Substitutions in a minibinder against a phasin protein

The target was a phasin protein from the Rhizobium/Agrobacterium group.

Target sequence: MTEFQDIRIVELSEGESGAAEGPLTTMVLQLSADTPAAWSDAFNETWKGRASVMRRAATACGGTITSACMPYELQSQITEMNKIIAETNAFYRHSVEQAAARQDLELKHLKATLKYD

Starting binder sequence: SPLTAQERAAAKLFGLARLAREIGDPDLGKFIELQARLYAGPSADRLEPDDSDDWDPEEREIVVRILRAAARINPNAERLLRRVLQ

Computed backbone of the complex, before any changes:
Amino acid sequence: MTEFQDIRIVELSEGESGAAEGPLTTMVLQLSADTPAAWSDAFNETWKGRASVMRRAATACGGTITSACMPYELQSQITEMNKIIAETNAFYRHSVEQAAARQDLELKHLKATLKYD
Amino acid sequence: SPLTAQERAAAKLFGLARLAREIGDPDLGKFIELQARLYAGPSADRLEPDDSDDWDPEEREIVVRILRAAARINPNAERLLRRVLQ
């Protein structure tokens, strides 16, 4: 039985961060676990929806979130990411639990209709 | 002044969030409403939900992309996606 554990940002990856992208710096944030594909898709769509003149792209994939930003922006980006991570965790956990509960009910219904004589 | 594609998509998403709650999935409703608020930006508190069947290609593209992401794990999102694509 596999249980989803909430994803969180653990630390800035010094080894993977620092590359220049014009005036911006590539920042790689290590996550507490590899993200399921559906979790990453939900996070990425939510982050893409943010409207702002100076909005920075970010992508969650596997065990990291990658963004290019000015170094002084990183703390505010993490603050916003934490809000979206919390919402993504709640949505993903509920959806997985709901899907499992539906499957259990379908099996119980099937069992109730079977005949063995 | 006319609404942007993002604001039109947000109005449709507010309608879908209401529908998600009505079919018994309030957490899907919260997720969709989050998307609606993000796309609406400063307009979030004044946009009316748009439950109409009147879809333009730009707003449909945004809404479909969001629902496809949710539908990867949420069967009710898949139901909503089919409704939008019919």
């Amino acid at each position: 039985m596999t249980e989803f554990q909430d994803i969180r940002i653990v630390e800035l990856s010094e080894g993977e961060s620092g590359a220049a992208e014009g005036p911006l710096t590539t920042m790689v944030l290590q996550l507490s676990a590899d993200t399921p594909a559906a979790w990453s898709d939900a996070f990425n769509e939510t982050w893409k929806g943010r409207a702002s003149v100076m909005r920075r792209a970010a992508t969650a994939c596997g065990g990291t979130i990658t963004s290019a930003c000015m170094p002084y922006e990183l703390q505010s980006q993490i603050t916003e990411m934490n809000k979206i991570i919390a919402e993504t965790n709640a949505f993903y956990r509920h959806s997985v639990e709901q899907a499992a509960a539906r499957q259990d009910l379908e099996l119980k219904h099937l069992k109730a209709t079977l005949k063995y004589d | 002044s006319p609404l942007t594609a993002q604001e039109r998509a947000a109005a449709k998403l507010f309608g879908l969030a209401r529908l998600a709650r009505e079919i018994g999935d309030p957490d899907l409703g919260k997720f969709i409403e989050l998307q609606a608020r993000l796309y609406a930006g400063p307009s979030a508190d004044r946009l009316e939900p748009d439950d109409s069947d009147d879809w333009d290609p730009e707003e449909r593209e945004i809404v479909v992309r969001i629902l496809r992401a949710a539908a990867r794990i949420n069967p009710n999102a898949e139901r909503l996606l089919r409704r939008v694509l019919q």

All structures and binding outcomes described here were computed, and none was measured.

Step 1 was L38→V, in the binder's second helix, where the leucine lay against T46 and R50 of the target. The substitution seemed to diminish predicted affinity, so the starting design remained the parent sequence, the best so far and the basis for the next step. Valine touched target G49 and R50 but no longer reached T46. Its shorter side chain probably covered this surface less well, and its β-branching is also less suited to a helix.

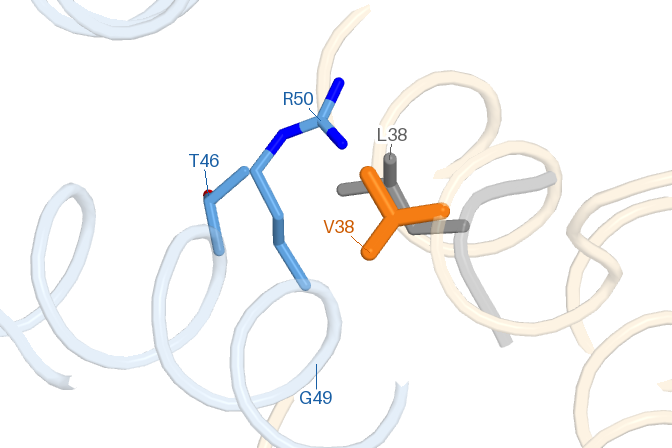
Binder L38→V near target T46, G49 and R50, with the old side chain in gray, the new one in orange and target residues in blue. Each close-up shows one of several predicted models, with close polar atoms joined by dashes; the description keeps to bonds found in a majority of the models.

Step 2 was Q35→Y, also in the second helix. The glutamine rested on target T46 and formed a hydrogen bond with it. Placed in the parent sequence, tyrosine shifted predicted binding very unfavorably and was dropped. The complex could not be modelled reliably, which left no new contacts to interpret. A rigid ring may have been too bulky for the space the glutamine occupied.

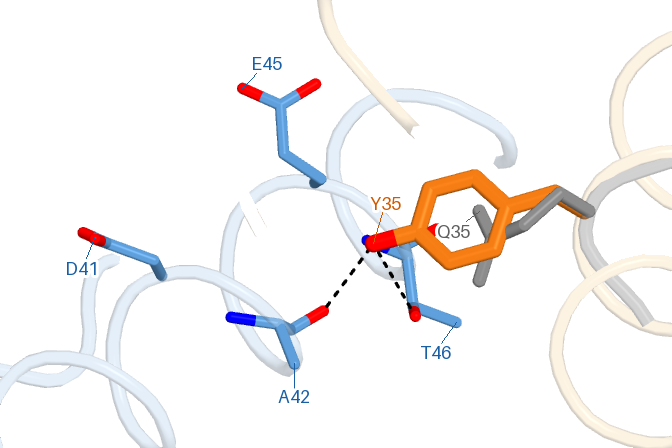
Binder Q35→Y with target D41, A42, E45 and T46.

Step 3, Q35→H, replaced the same hydrogen-bonding partner of target T46 with a smaller ring. Predicted binding suffered badly, and glutamine stayed. Again no dependable bound structure emerged. Histidine can both donate and accept hydrogen bonds, so the result suggested that polarity alone was insufficient and that the reach and shape of glutamine mattered.

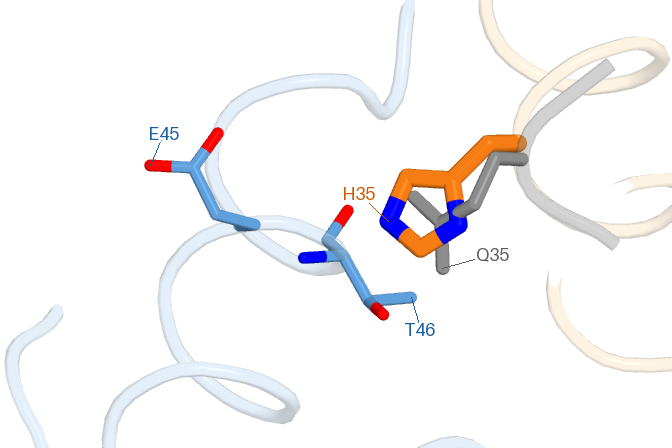
Binder Q35→H with target E45 and T46.

Step 4 was L34→R, at a second-helix leucine that touched target T46 and E87. The change greatly decreased the binder's computed affinity and was not kept. Arginine formed salt bridges with target E80 and E87 but left T46. Elsewhere, binder N74 gained contact with target S95, and binder N76 a hydrogen bond to target Q98. These additions apparently could not make up for losing the leucine's nonpolar cover of T46.

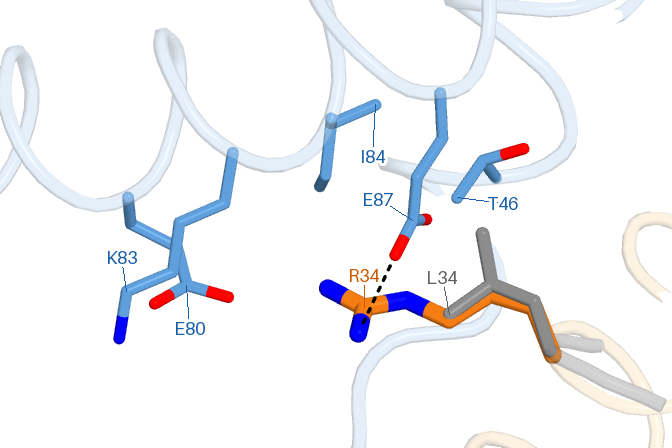
Binder L34→R with target T46, E80, K83, I84 and E87.

Step 5, L34→K, put a different positive residue in place of the leucine between target T46 and E87. After this substitution, the binder showed a loss in predicted affinity relative to the parent sequence, and leucine was retained. Lysine touched both target residues and added a salt bridge to E87. Keeping the T46 contact may explain why it cost less than arginine, while partly burying a charge may explain why it still trailed leucine.

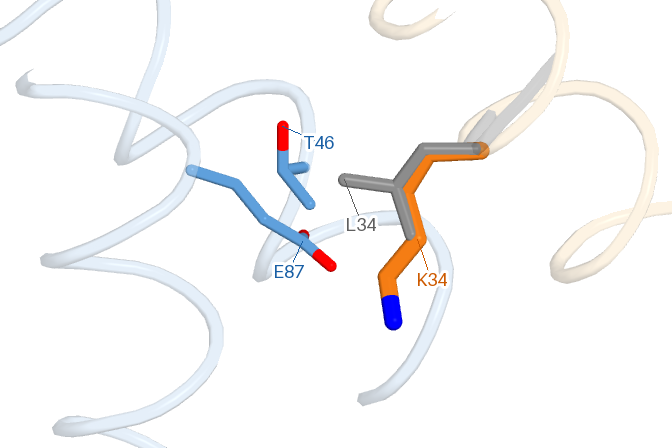
Binder L34→K with target T46 and E87.

Step 6 was L38→Y, at the leucine lying against target T46 and R50. Tyrosine made for a better predicted binder and was carried forward. It preserved both contacts and also reached target G49. Taken with the valine result, this suggested that the site rewarded a side chain large enough to span the target surface from T46 to R50, including the space left open by the glycine.

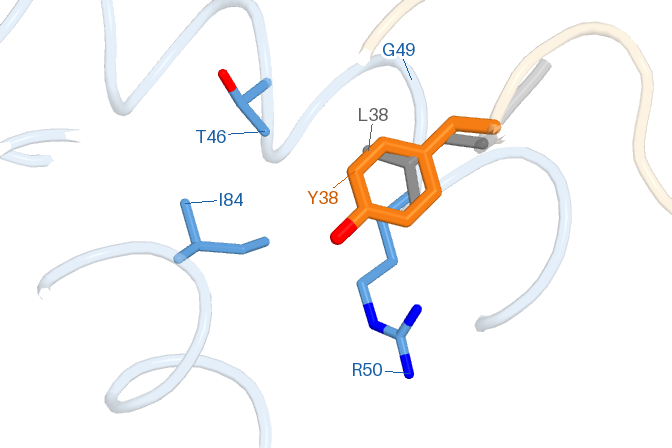
Binder L38→Y with target T46, G49, R50 and I84.

Step 7 was Q6→R, in the binder's first helix, where the glutamine only grazed target S52. The substitution appeared to enhance modelled affinity, and R6 joined Y38 in the parent sequence. Arginine formed a hydrogen bond to the backbone of target G49. Its longer side chain, tipped with hydrogen-bond donors, probably turned a marginal position into a useful attachment point.

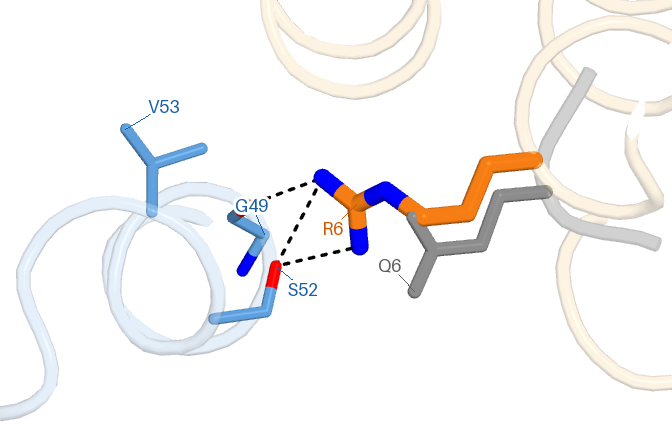
Binder Q6→R with target G49, S52 and V53.

Step 8 was R72→K, in the binder's third helix. The arginine touched target A37, A38 and D41 and formed a salt bridge with D41. In the parent sequence, lysine left predicted binding about where it was, and it was not adopted. It kept the contact and salt bridge with D41 but lost the alanines. The charge pair therefore seemed to be the main contribution of this position.

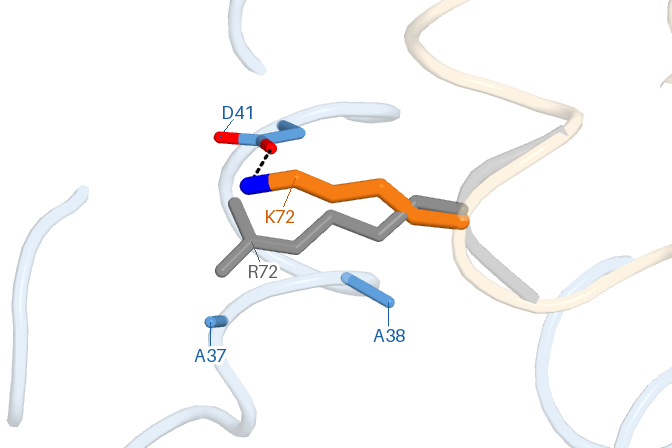
Binder R72→K with target A37, A38 and D41.

Step 9 was P75→D, in the binder's fourth helix, where the proline sat against target R102. Computed binding was essentially unaffected, and proline stayed. Aspartate maintained the contact and added a salt bridge to R102. An ion pair at the edge of an interface competes with water, which may be why this one brought no clear benefit.

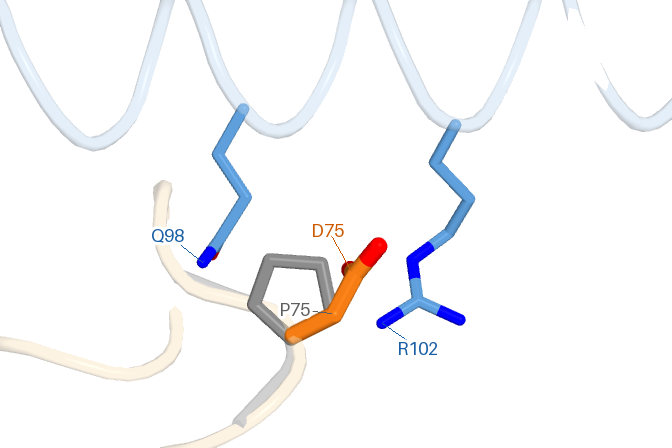
Binder P75→D with target Q98 and R102.

Step 10 was A69→L, at a third-helix alanine nestled against target D41 and E45. The change sharply decreased the binder's predicted affinity and was discarded. Leucine reached target A42 as well, and binder Y39 gained a hydrogen bond to target E45. However, binder R72 lost its close packing with target A38 and D41, and binder D25 lost its hydrogen bond to target Q98. The larger side chain probably acted as a wedge, disturbing contacts well beyond its own site.

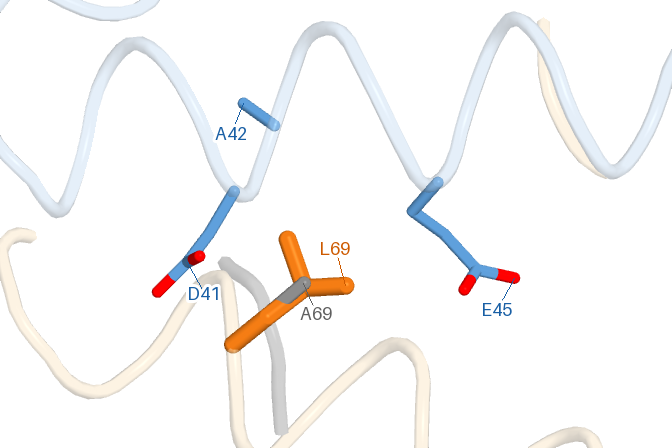
Binder A69→L with target D41, A42 and E45.

Step 11 was D27→G, early in the second helix, where the aspartate touched target H94 and hydrogen-bonded to it. Afterward, the binder showed a gain in predicted affinity over the parent sequence, and G27 was carried forward with R6 and Y38. Glycine only brushed target F91 and H94, but binder Y38 now lay against target E87 and formed a hydrogen bond with it. The local contacts did not explain the gain. Removing the aspartate may have let the helix settle slightly differently against the target.

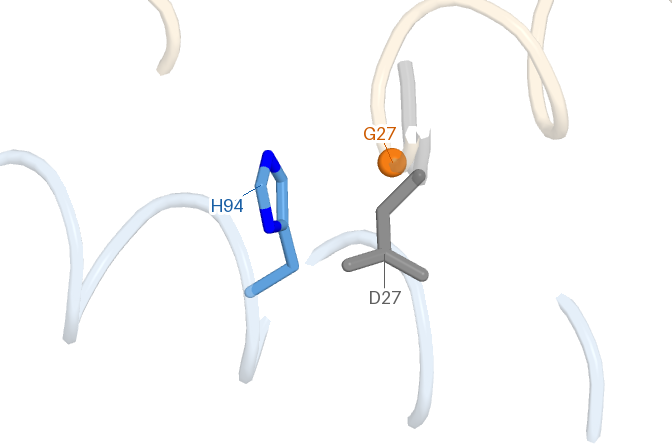
Binder D27→G with target H94.

Step 12 was L34→I. In the current parent sequence, this leucine touched target E87 but no longer T46. Isoleucine made for an essentially unchanged binder in the prediction and was not kept. It made the same contact with E87, suggesting that the exact branching of the side chain mattered little here.

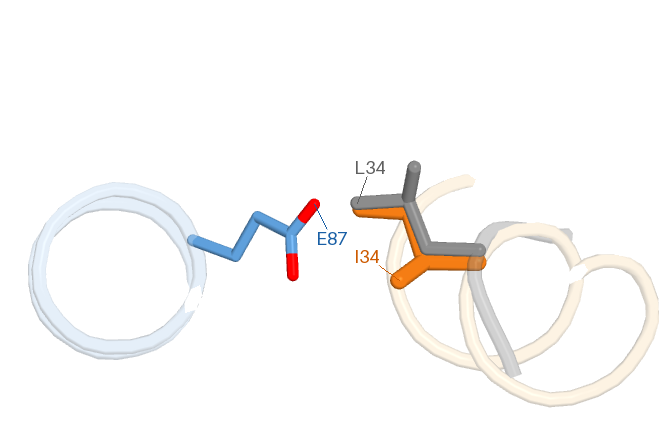
Binder L34→I with target E87.

Step 13 was A70→I, at a third-helix alanine in contact with target F91. The substitution seemed to leave predicted affinity intact, and the parent sequence stood. Isoleucine touched target A42 as well as F91, and binder R65 gained contact with target K48. Meanwhile, binder F31 lost target A42, binder R72 lost target A38, and binder I73 lost target F91. The extra bulk apparently redistributed the packing among neighbors without a net benefit.

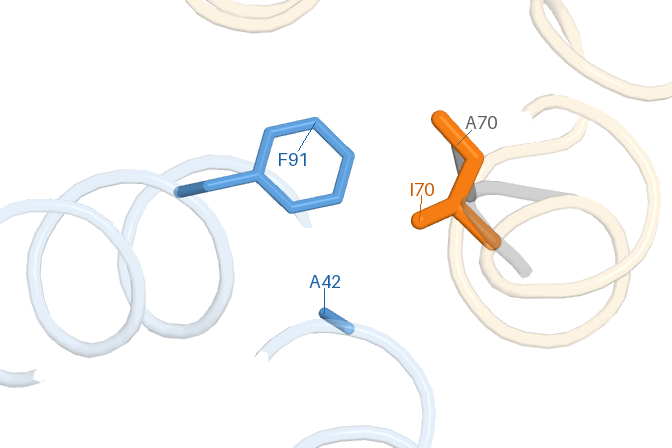
Binder A70→I with target A42 and F91.

Step 14 was L28→M, at a second-helix leucine resting on target F91. Introduced into the parent sequence, methionine left modelled binding roughly where it was, and leucine stayed. The new side chain also met F91. Either of these similarly sized nonpolar residues seemed able to cover this part of the aromatic ring.

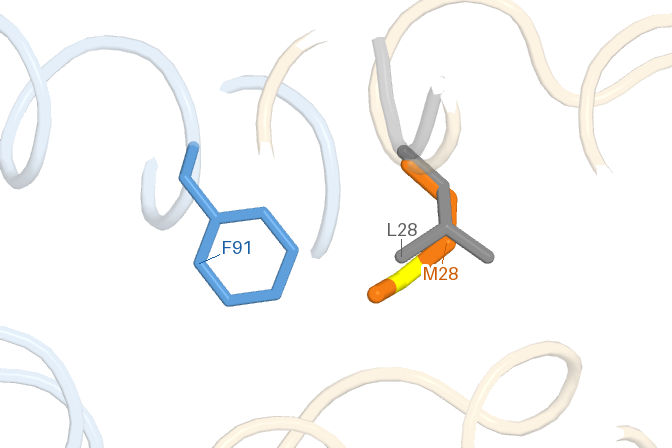
Binder L28→M with target F91.

Step 15 was I73→H, in the third helix. The isoleucine sat in a largely hydrophobic patch formed by target A38, F91, Y92, S95 and V96. With histidine, predicted binding suffered, and the substitution was dropped. The ring kept the other contacts but lost V96. A flat, polar side chain probably filled the patch less well and was more costly to remove from water.

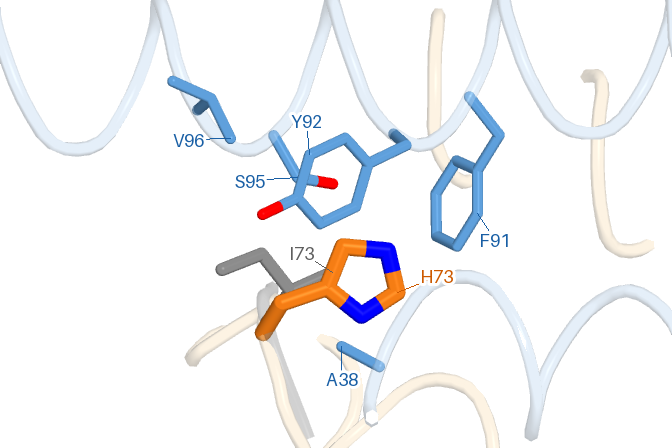
Binder I73→H with target A38, F91, Y92, S95 and V96.

Step 16 repeated L34→R, now in a parent sequence carrying R6, G27 and Y38, where the leucine touched only target E87. The change did not appreciably alter the binder's predicted affinity and was not adopted. Arginine formed a salt bridge with E87, while binder R6 came near the like charge of target R55. The contrast with the large loss in step 4 pointed to the surrounding sequence. Binder L34 no longer had a contact with target T46 to lose, perhaps because binder Y38 now covered that area, although no variant isolated which earlier substitution was responsible.

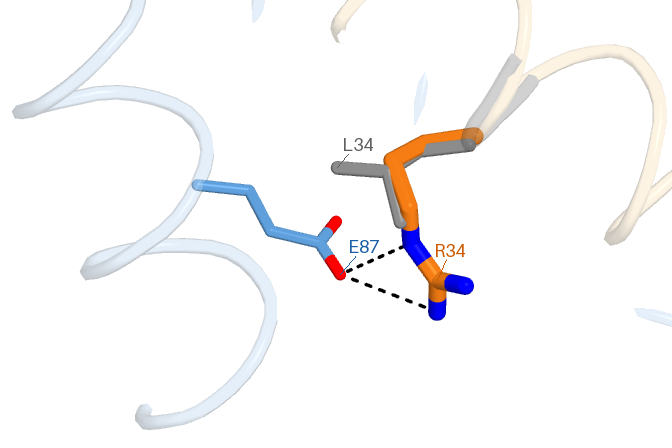
Binder L34→R with target E87.

Step 17 was Q35→K, at the glutamine that lay against target T46 and hydrogen-bonded to it. After the substitution, the binder showed a large loss in computed affinity, and glutamine was retained. Lysine kept both interactions with T46, so its own contacts did not explain the loss. Binder Y38 lost contact with target R50, and binder I66 with target E45. Binder R6 also approached target R55, though that had been tolerated in step 16. A charge in this close-fitting site may have been unfavorable and loosened the packing around it.

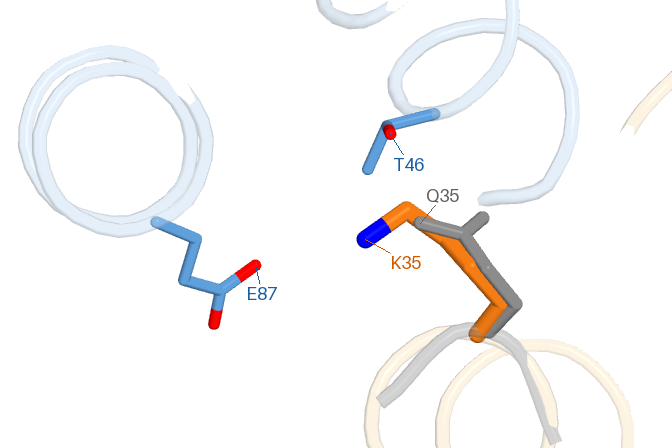
Binder Q35→K with target T46 and E87.

Step 18 was A70→M, at the alanine beside target F91. Against the target, methionine made for a binder of about the same predicted strength, and alanine stayed. Methionine still touched F91, while binder L28 lost its contact with that ring and binder F31 gained one with target E87. As with isoleucine, a larger residue here seemed to take over surface that a neighbor had already covered.

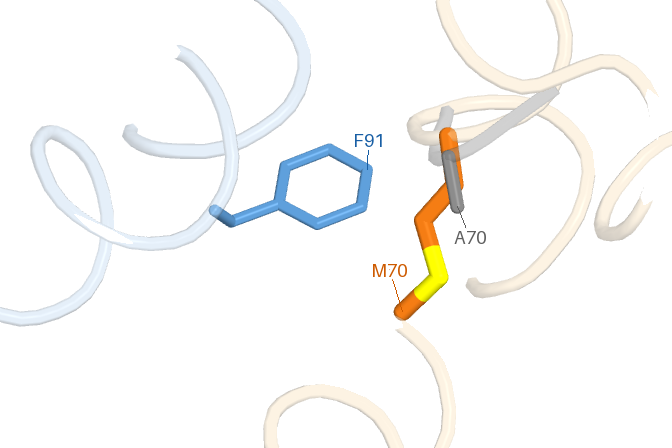
Binder A70→M with target F91.

The best design overall carried Q6→R, D27→G and L38→Y. It was predicted to bind far better than the starting design, and its interface was modelled with confidence.

Final binder sequence: SPLTARERAAAKLFGLARLAREIGDPGLGKFIELQARYYAGPSADRLEPDDSDDWDPEEREIVVRILRAAARINPNAERLLRRVLQ

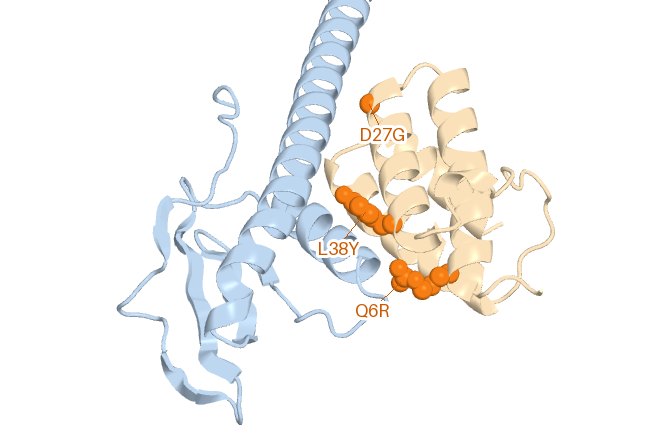
The whole final complex, with the target in pale blue, the binder in pale orange and the side chains that differ from the start as orange spheres.

Taken together, the predictions favored a binder that fitted closely along the target from D41 to R50. This meant a neutral glutamine at binder position 35 to hydrogen-bond with target T46, and a small alanine at position 69 against target D41 and E45. They also favored tyrosine at position 38, touching target T46 and R50 and hydrogen-bonding to E87, and arginine at position 6 to reach the backbone of target G49. Either arginine or lysine served at position 72 opposite target D41.

Around target F91, the favored surface was nonpolar, made up of binder L28, F31, A70 and I73. Positions 28 and 70 accepted other hydrophobic residues without gain, and glycine was preferred to aspartate at nearby position 27. The final model also included a salt bridge from binder R65 to target E45, and hydrogen bonds from binder D25 to target H94 and Q98 and from binder N74 to target S95, although those positions were never varied.

The predictions argued against rings or lysine at binder position 35, leucine's bulk at 69, a short valine at 38 and a polar histidine at 73. A positive charge at position 34 was harmful in the starting design and merely tolerated later, so a nonpolar residue was the safer choice. New salt bridges at positions 34 and 75 never improved predicted binding.